Side-chain swaps in a minibinder against a nuclear transport factor 2 family protein

The target is a nuclear transport factor 2 family protein from Alphaproteobacteria. Its binding site lies mostly on beta strands and mixes hydrophobic side chains with polar and charged ones.

Target sequence: MSSADVEREALAAVDRYLVALNARNTEAIRDAFNFPHARIGARGTLVRYETPADYRFENFLNTVSADGWDHTKWDRTQVVFASQGKAHVAVDFTRYRKDGSAIGKYFSLYVVTNKDGHWGIQFGSGNGG

Starting binder, 63 residues: MSEERLRRHVEILLRAYDSERAAGVPEEAILELYREMLSAALDDPADVEEVFSAFLEAIERRR

Predicted complex (target, then binder):
């Protein structure tokens, strides 16, 4: 698989996650991930989702609901590294309230992997959850 | 790995680290996750060690 193909697939997986998150669609979010999936959870500890059933949209919502989160926009996505079947993707993004006001600007780093032909986010860091 | 690739990797890890620290995440959890992230993202264990060591050095300089 060419480097350009790896980059395209990694960016596509990250975009699928954004779309699924804004749609509040647990199944689509699970599809945007690869499992086991790990990140920092709401309590500031490493959280592992061993199987898709372990993840629900409420896991995300619980970290942002106090801020009035309505939707997220990717401001910039960048493939930092890519190799056979894996890539790091850096994302600068803004979270918005329903009235269109900005909650804040944030940064996340994602590790995207190809697992048995499925490209998904396997690890994520940034923003405490 | 090349010096340029190393520097870029460390810079991105530092941005993510700063984001987690700003959210109040204990350093220990971040370091555990990043060890795993690097192991999953890089093919060569020597590269994992090189990047992680440089990242740890950079964190120390921020103290």
């Amino acid at each position: 698989m060419s480097s350009a193909d790896v980059e395209r697939e990694a960016l596509a997986a990250v975009d699928r996650y954004l779309v699924a998150l804004n749609a509040r669609n647990t199944e689509a979010i699970r599809d945007a991930f690869n499992f086991p999936h790990a990140r920092i959870g709401a309590r500031g500890t490493l959280v592992r989702y061993e199987t898709p059933a372990d993840y629900r949209f409420e896991n995300f919502l619980n970290t942002v609901s106090a801020d009035g989160w309505d939707h997220t926009k990717w401001d910039r996505t960048q493939v930092v590294f890519a190799s056979q079947g894996k890539a790091h993707v850096a994302v600068d993004f803004t979270r918005y309230r329903k009235d269109g006001s900005a909650i804040g600007k944030y940064f996340s780093l994602y590790v995207v992997t190809n697992k048995d032909g499925h490209w998904g986010i396997q690890f994520g860091s940034g923003n405490g959850g | 790995m090349s010096e340029e690739r190393l520097r870029r990797h460390v810079e991105i890890l530092l941005r993510a680290y700063d984001s987690e620290r700003a959210a109040g995440v204990p350093e220990e959890a971040i370091l555990e996750l990043y060890r795993e992230m690097l192991s999953a993202a890089l093919d060569d264990p020597a590269d994992v060690e090189e990047v992680f060591s440089a990242f740890l050095e950079a964190i120390e300089r921020r103290r």

All structures, and all judgments of whether a swap strengthens or weakens binding, are computed rather than measured. The binder meets the target through its first two helices and adjoining loops. Each round applies its swaps to the running best, initially the starting binder.

Round 1 combines Arg15→Ser and Val25→Phe. In helix 1, Arg15 forms a salt bridge with target Asp92 and lies against target Phe107, while loop residue Val25 touches target Ile40 and Gly44. The variant is predicted to bind far less strongly than the running best. It has no reliable placement, so the lost charge pair and the bulkier loop are only possible causes.

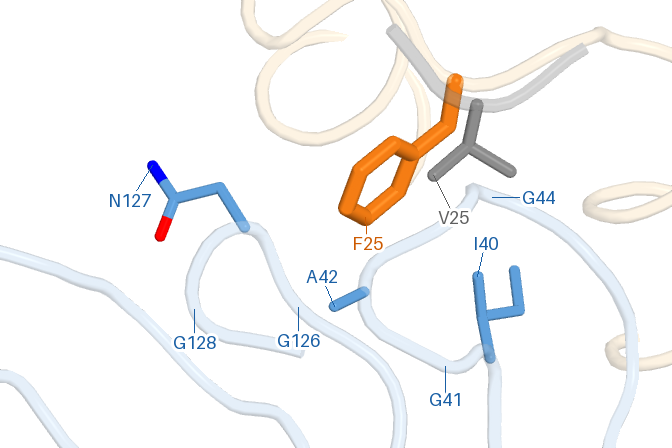
Val25→Phe near target Ile40 and Gly44, with the old side chain gray, the new one orange and target residues blue. Only one of the repeated predictions is pictured each time, with dashes for its possible hydrogen bonds; some don't hold up in repeat predictions, and the text doesn't count them.

Round 2 makes Leu33→Phe and Glu36→Asp in helix 2. Leu33 rests on target Ala38, Arg39, Ile40, Leu46 and Ser125, and Glu36 pairs with target Arg48 and touches target Phe123. The variant is expected to lose much of its affinity. Phe33 trades target Ser125 for Phe123, and both Asp36 and binder Glu32 lack the earlier salt bridges to Arg48. The shorter acid or the larger ring may disturb this charged edge.

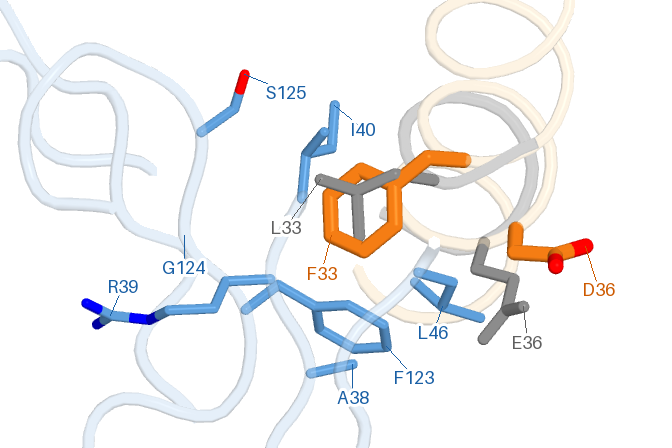
Leu33→Phe and Glu36→Asp near target Ile40, Leu46 and Phe123.

Round 3 tries Ile30→Leu and Ala41→Lys, also in helix 2. Ile30 grazes target Ile40, and Ala41 sits against target His88 and Val111. With these swaps, predicted binding is sharply reduced. The binder's position is uncertain, but lysine may be poorly suited to a partly hydrophobic spot near target Lys86.

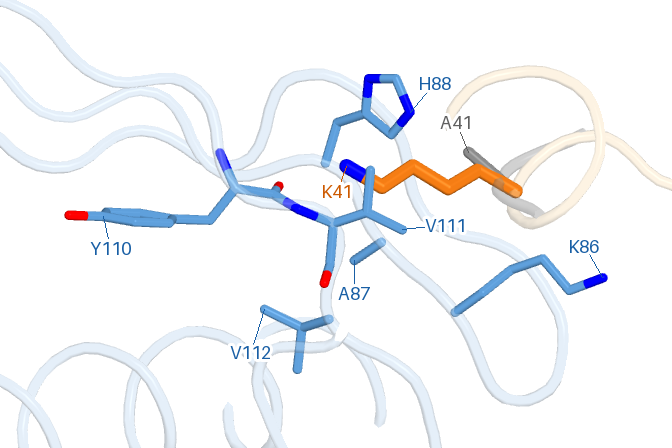
Ala41→Lys, overlaid on the earlier pose, near target Lys86, His88 and Val111.

Round 4 pairs Tyr34→Thr with Ala40→Lys in the same helix. Tyr34 hydrogen-bonds to target Ser125, and Ala40 meets target Phe123. The running best is expected to remain much the better binder. No dependable complex emerges, perhaps because the ring is lost or because lysine brings a like charge near target Lys86.

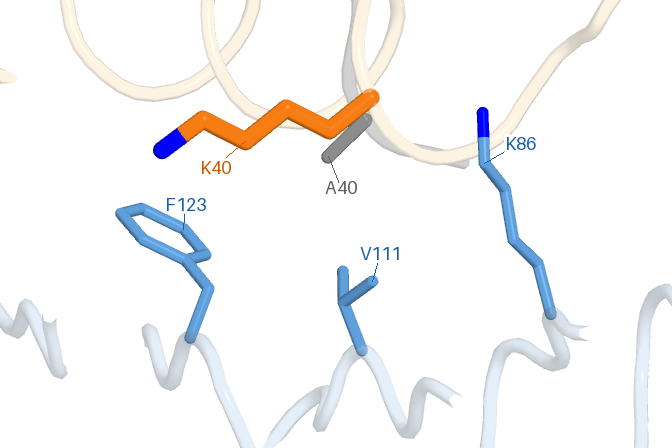
Ala40→Lys near target Lys86, Val111 and Phe123.

Round 5 makes Arg15→Phe and Ala40→Asp, replacing the partners of target Asp92 and Phe123, respectively. The pair is computed to be very harmful to binding. The model cannot place the binder with confidence. Phenylalanine cannot form the salt bridge, and burying an acid against an aromatic ring may add a further cost.

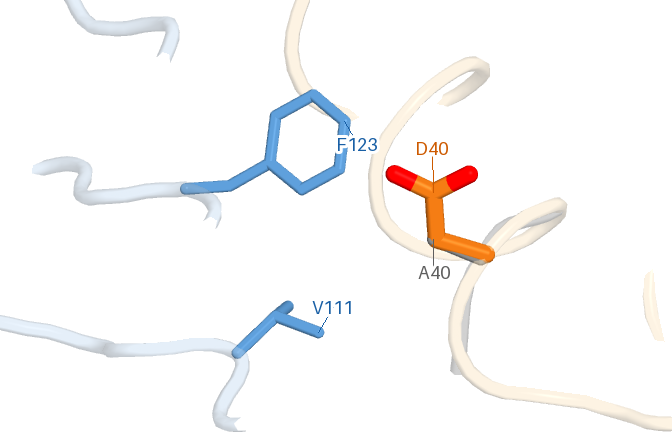
Ala40→Asp, overlaid on the earlier pose, near target Val111 and Phe123.

Round 6 tests Ala16→Thr and Ile30→Trp. Ala16, in helix 1, lies against target Phe107 and Leu109, whereas Ile30 only brushes target Ile40. The variant shows greatly reduced predicted binding. Both side chains grow, so crowding is plausible, though there is no trustworthy structure to confirm it.

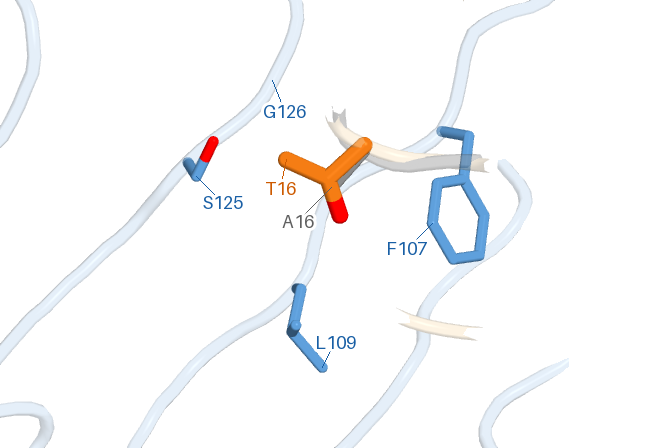
Ala16→Thr, overlaid on the earlier pose, near target Phe107 and Leu109.

Round 7 combines Glu20→Asp and Ala41→Leu. Glu20, in helix 1, touches target Ile40 and hydrogen-bonds to target Ser125 and the Gly126 backbone, and Ala41 meets target His88 and Val111. The variant is predicted to bind more strongly than the running best, and both swaps are carried forward. Asp20 keeps only the backbone bond, and Leu41 covers target Phe81, Ala87 and His88. Binder Ser19 gains contact with target Phe107, while binder Tyr34 loses its hydrogen bond. Added hydrophobic packing may outweigh the lost bonds, although neither swap is tested alone.

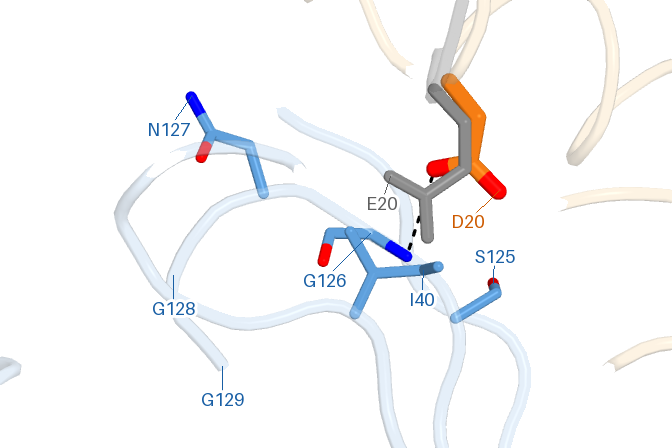
Glu20→Asp near target Ile40, Ser125 and Gly126.

Round 8 applies Glu36→Arg and Leu41→Lys, altering a salt bridge to target Arg48 and the packing around target Phe81 and His88. The variant is expected to lose affinity heavily. Its placement is unresolved, but repulsion from target Arg48 and Lys86 is a reasonable explanation.

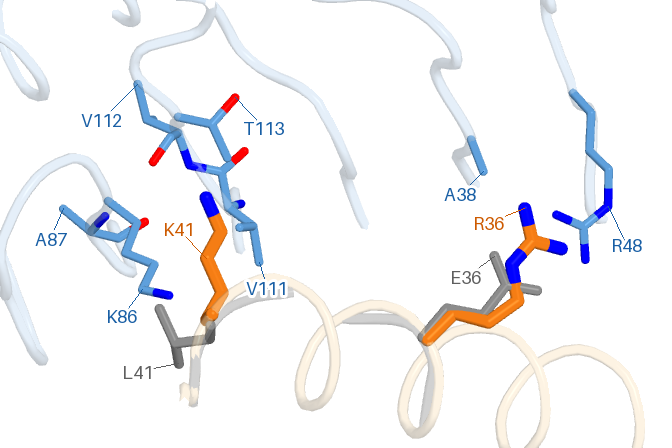
Leu41→Lys and Glu36→Arg, overlaid on the earlier pose, near target Arg48, Lys86 and Val111.

Round 9 makes Arg15→Tyr and Ala16→Phe. Both original residues touch target Phe107, with Arg15 also reaching target Asp92 and Ala16 target Leu109. With these swaps, modelled binding is much weaker. No convincing pose results. Tyrosine removes the positive charge, and phenylalanine probably needs more room than alanine leaves.

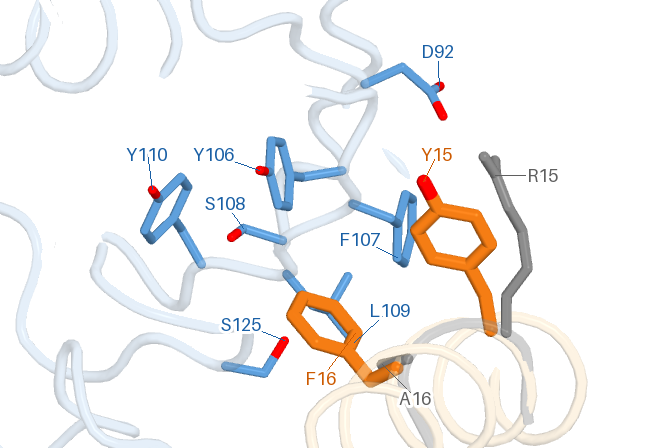
Ala16→Phe and Arg15→Tyr, overlaid on the earlier pose, near target Asp92, Phe107 and Leu109.

Round 10 tries Leu33→Gln and Glu36→Asp. Leu33 covers the patch around target Ile40 and Leu46, and Glu36 pairs with target Arg48. The running best is predicted to be the better binder by far. The variant's geometry is uncertain, but a polar amide may suit that patch poorly, and aspartate may again fall short of the arginine.

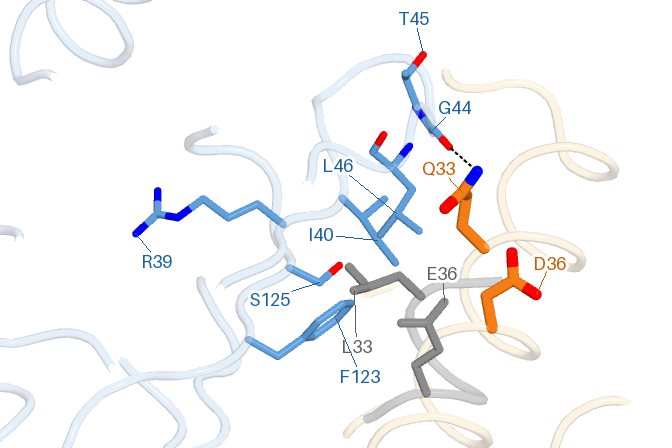
Leu33→Gln and Glu36→Asp near target Ile40, Leu46 and Phe123.

Round 11 pairs Tyr34→Val with Leu41→Ala. Tyr34 leans on target Ser125, and Leu41 on target Phe81, Ala87 and His88. The computed effect on binding is strongly harmful. Val34 makes no consistent target contact, and Ala41 retains only His88, suggesting that the smaller side chains leave the interface underfilled.

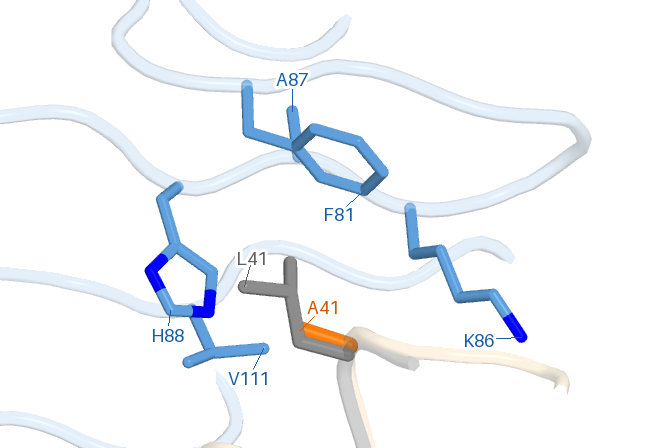
Leu41→Ala near target Phe81, Ala87 and His88.

Round 12 makes Ser19→Ala and Val25→Ala. Ser19, in helix 1, touches target Phe107 and hydrogen-bonds to its backbone, and Val25 meets target Ile40 and Gly44. The variant shows improved predicted binding and becomes the running best. Ala19 lies against target Gly126 and Asn127, and Ala25 keeps the valine's partners. Binder Asp20 gains packing with target Ile40 and Gly126, while binder Ala16 leaves Phe107. Together, the smaller residues may let this end of the binder settle nearer the target loop.

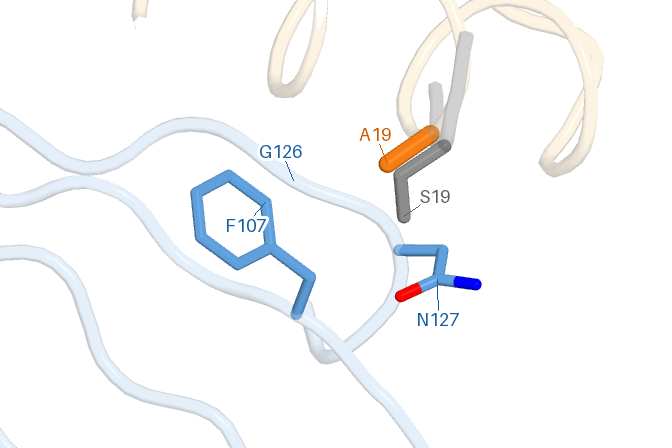
Ser19→Ala near target Phe107, Gly126 and Asn127.

Round 13 tests Ala19→Val and Leu41→Met. Ala19 touches target Gly126 and Asn127, and Leu41 target Phe81, Ala87 and His88. The variant is predicted to bind less strongly than the running best. Met41 adds target Lys86 and Val111, but Val19 trades Asn127 for target Phe107, and binder Asp20 and Ala23 lose packing against the target loop. The branched valine may push the helix away, though methionine could also contribute.

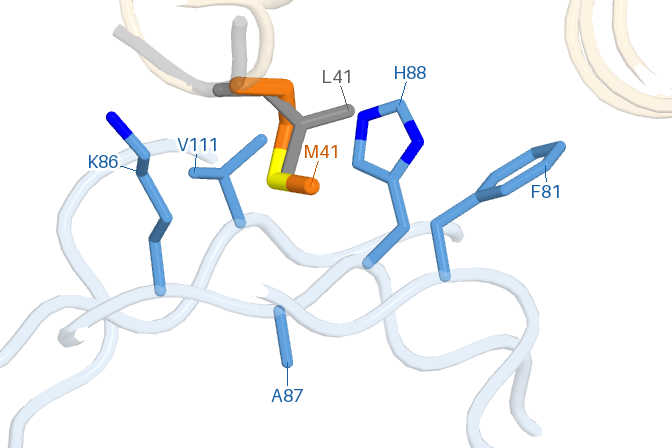
Leu41→Met near target Phe81, Lys86, His88 and Val111.

Round 14 combines Glu36→Gln and Met37→Phe. Glu36 pairs with target Arg48, and its helix neighbour Met37 spans target Leu109, Val111 and Phe123. The variant is expected to suffer a large loss of affinity. Gln36 offers Arg48 only a hydrogen bond, binder Glu32 loses its salt bridge, and Phe37 shifts from Leu109 toward target Gly124 and Ser125. Weaker charge pairing, a poorly fitting ring or both may be responsible.

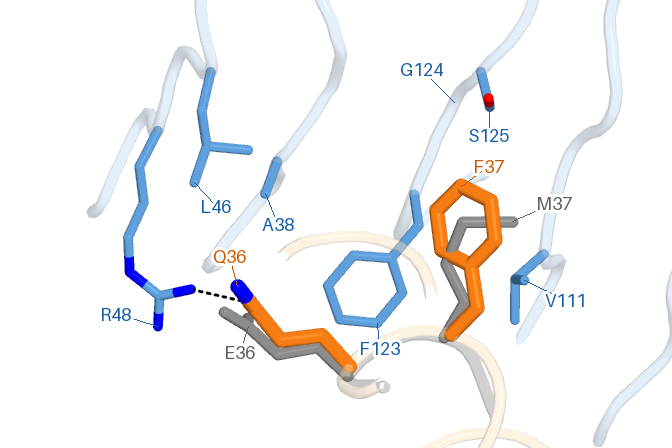
Met37→Phe and Glu36→Gln near target Arg48, Val111 and Phe123.

Round 15 applies Arg15→Pro and Ala16→Glu. Arg15 engages target Asp92 and Phe107, and Ala16 touches target Leu109. With these swaps, predicted binding falls steeply. No reliable arrangement is found. Proline removes the charge and probably distorts helix 1, while glutamate would face a hydrophobic surface.

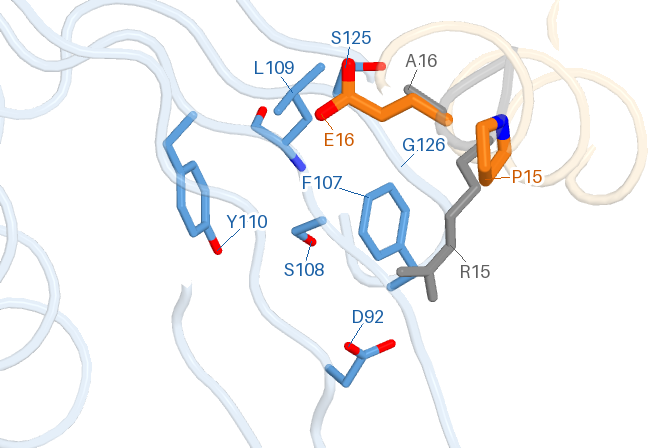
Ala16→Glu and Arg15→Pro, overlaid on the earlier pose, near target Asp92, Phe107 and Leu109.

Round 16 makes Arg8→Tyr and Arg15→Met in helix 1. Arg8 scarcely reaches target Val80, while Arg15 holds target Asp92 and Phe107. The running best is expected to bind far better than this variant. Tyr8 lies against Val80 and hydrogen-bonds to its backbone, but Met15 keeps only Phe107, and binder Ile12 loses target Ala90 and Phe107. The new bond apparently cannot offset the lost salt bridge and packing.

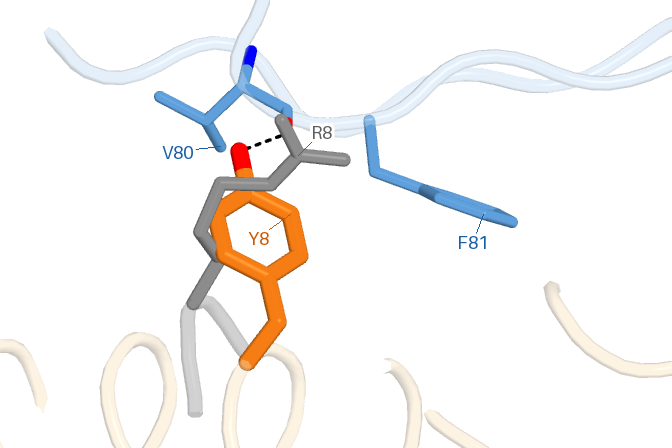
Arg8→Tyr near target Val80 and Phe81.

Round 17 tries Ala19→Pro and Ala40→Gln. Ala19 rests on target Gly126 and Asn127, and Ala40 on target Phe123. The pair is computed to harm binding severely. Gln40 keeps Phe123, but Pro19 has no stable partner, and binder Ile12 moves from target Ala90 and Phe107 toward Phe81. Distortion of helix 1 by proline is a likely contributor.

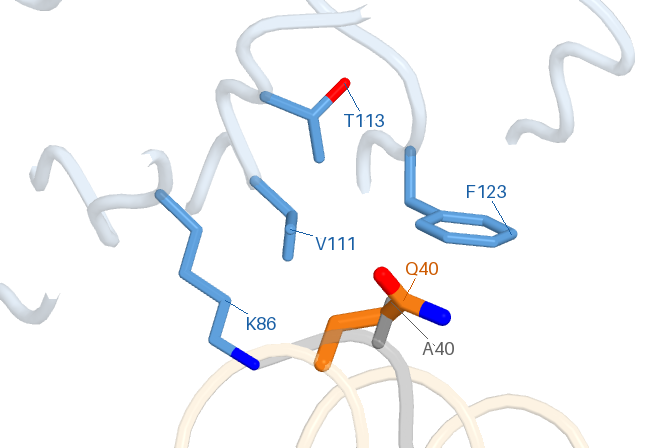
Ala40→Gln near target Lys86, Thr113 and Phe123.

Round 18 pairs Leu13→Ile with Ala40→Gln. Leu13, in helix 1, skims target His88 and Leu109, and Ala40 meets target Phe123. The variant shows reduced predicted binding. Ile13 remains marginal, and Gln40 adds target Thr113 and a hydrogen bond from its own backbone to target Lys86, while binder Ala23 loses target Asn127. These contacts do not clearly explain the decline.

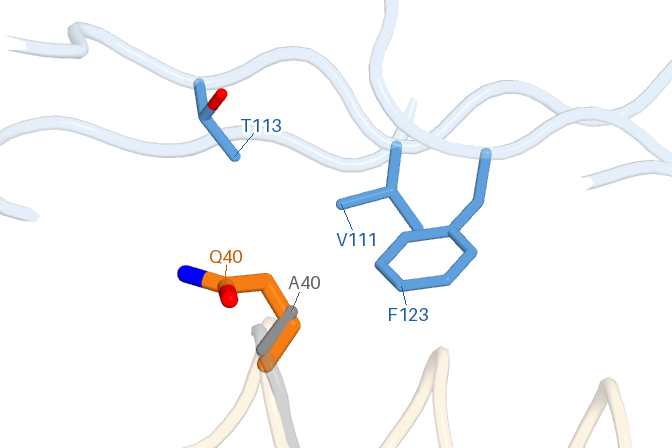
Ala40→Gln near target Val111, Thr113 and Phe123.

Round 19 combines Pro26→Asp and Leu41→Ala. Loop residue Pro26 grazes target Gly44, and Leu41 covers target Phe81, Ala87 and His88. The variant is predicted to bind far less strongly than the running best. Asp26 stays peripheral, Ala41 reaches only target His88 and Val111, and the binder's Ala19, Ala23 and Ala25 each lose some packing. A looser loop and a smaller hydrophobic contact may both matter.

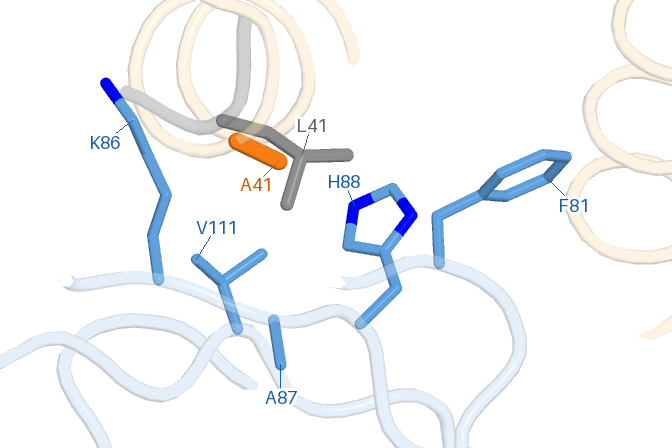
Leu41→Ala near target Phe81, His88 and Val111.

The best design overall comes from round 12 and carries Ser19→Ala, Glu20→Asp, Val25→Ala and Ala41→Leu. It is predicted to bind far better than the starting binder, with a confidently modelled interface.

Final sequence: MSEERLRRHVEILLRAYDADRAAGAPEEAILELYREMLSALLDDPADVEEVFSAFLEAIERRR

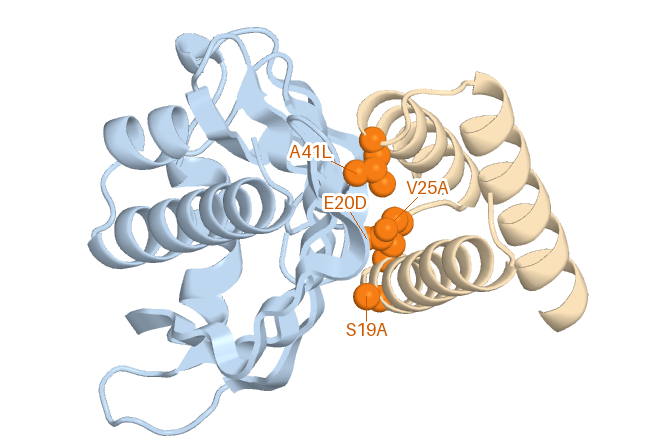
The final complex, with the target pale blue, the binder pale orange and side chains that differ from the start as orange spheres.

The predictions favor a hydrophobic centre flanked by matched charges. Binder Ile12, Leu33, Met37 and Leu41 cover the target strands, with leucine the preferred residue among those tried at 33 and 41, and binder Tyr34 rests on target Ser125. Around them, binder Arg15 pairs with target Asp92, binder Glu32 and Glu36 with target Arg48, and binder Asp43 with target Lys86. Alanine is favored at binder positions 16, 19, 25 and 40, along with an aspartate at 20 that bonds to the backbone of target Gly126.

Because the swaps come in pairs, preferences at single positions remain inferences. The predictions weigh against replacing binder Arg15 or Glu36, enlarging the alanines at 16, 19 and 40, shrinking 34 or 41, placing lysine near target Lys86, and introducing proline into helix 1.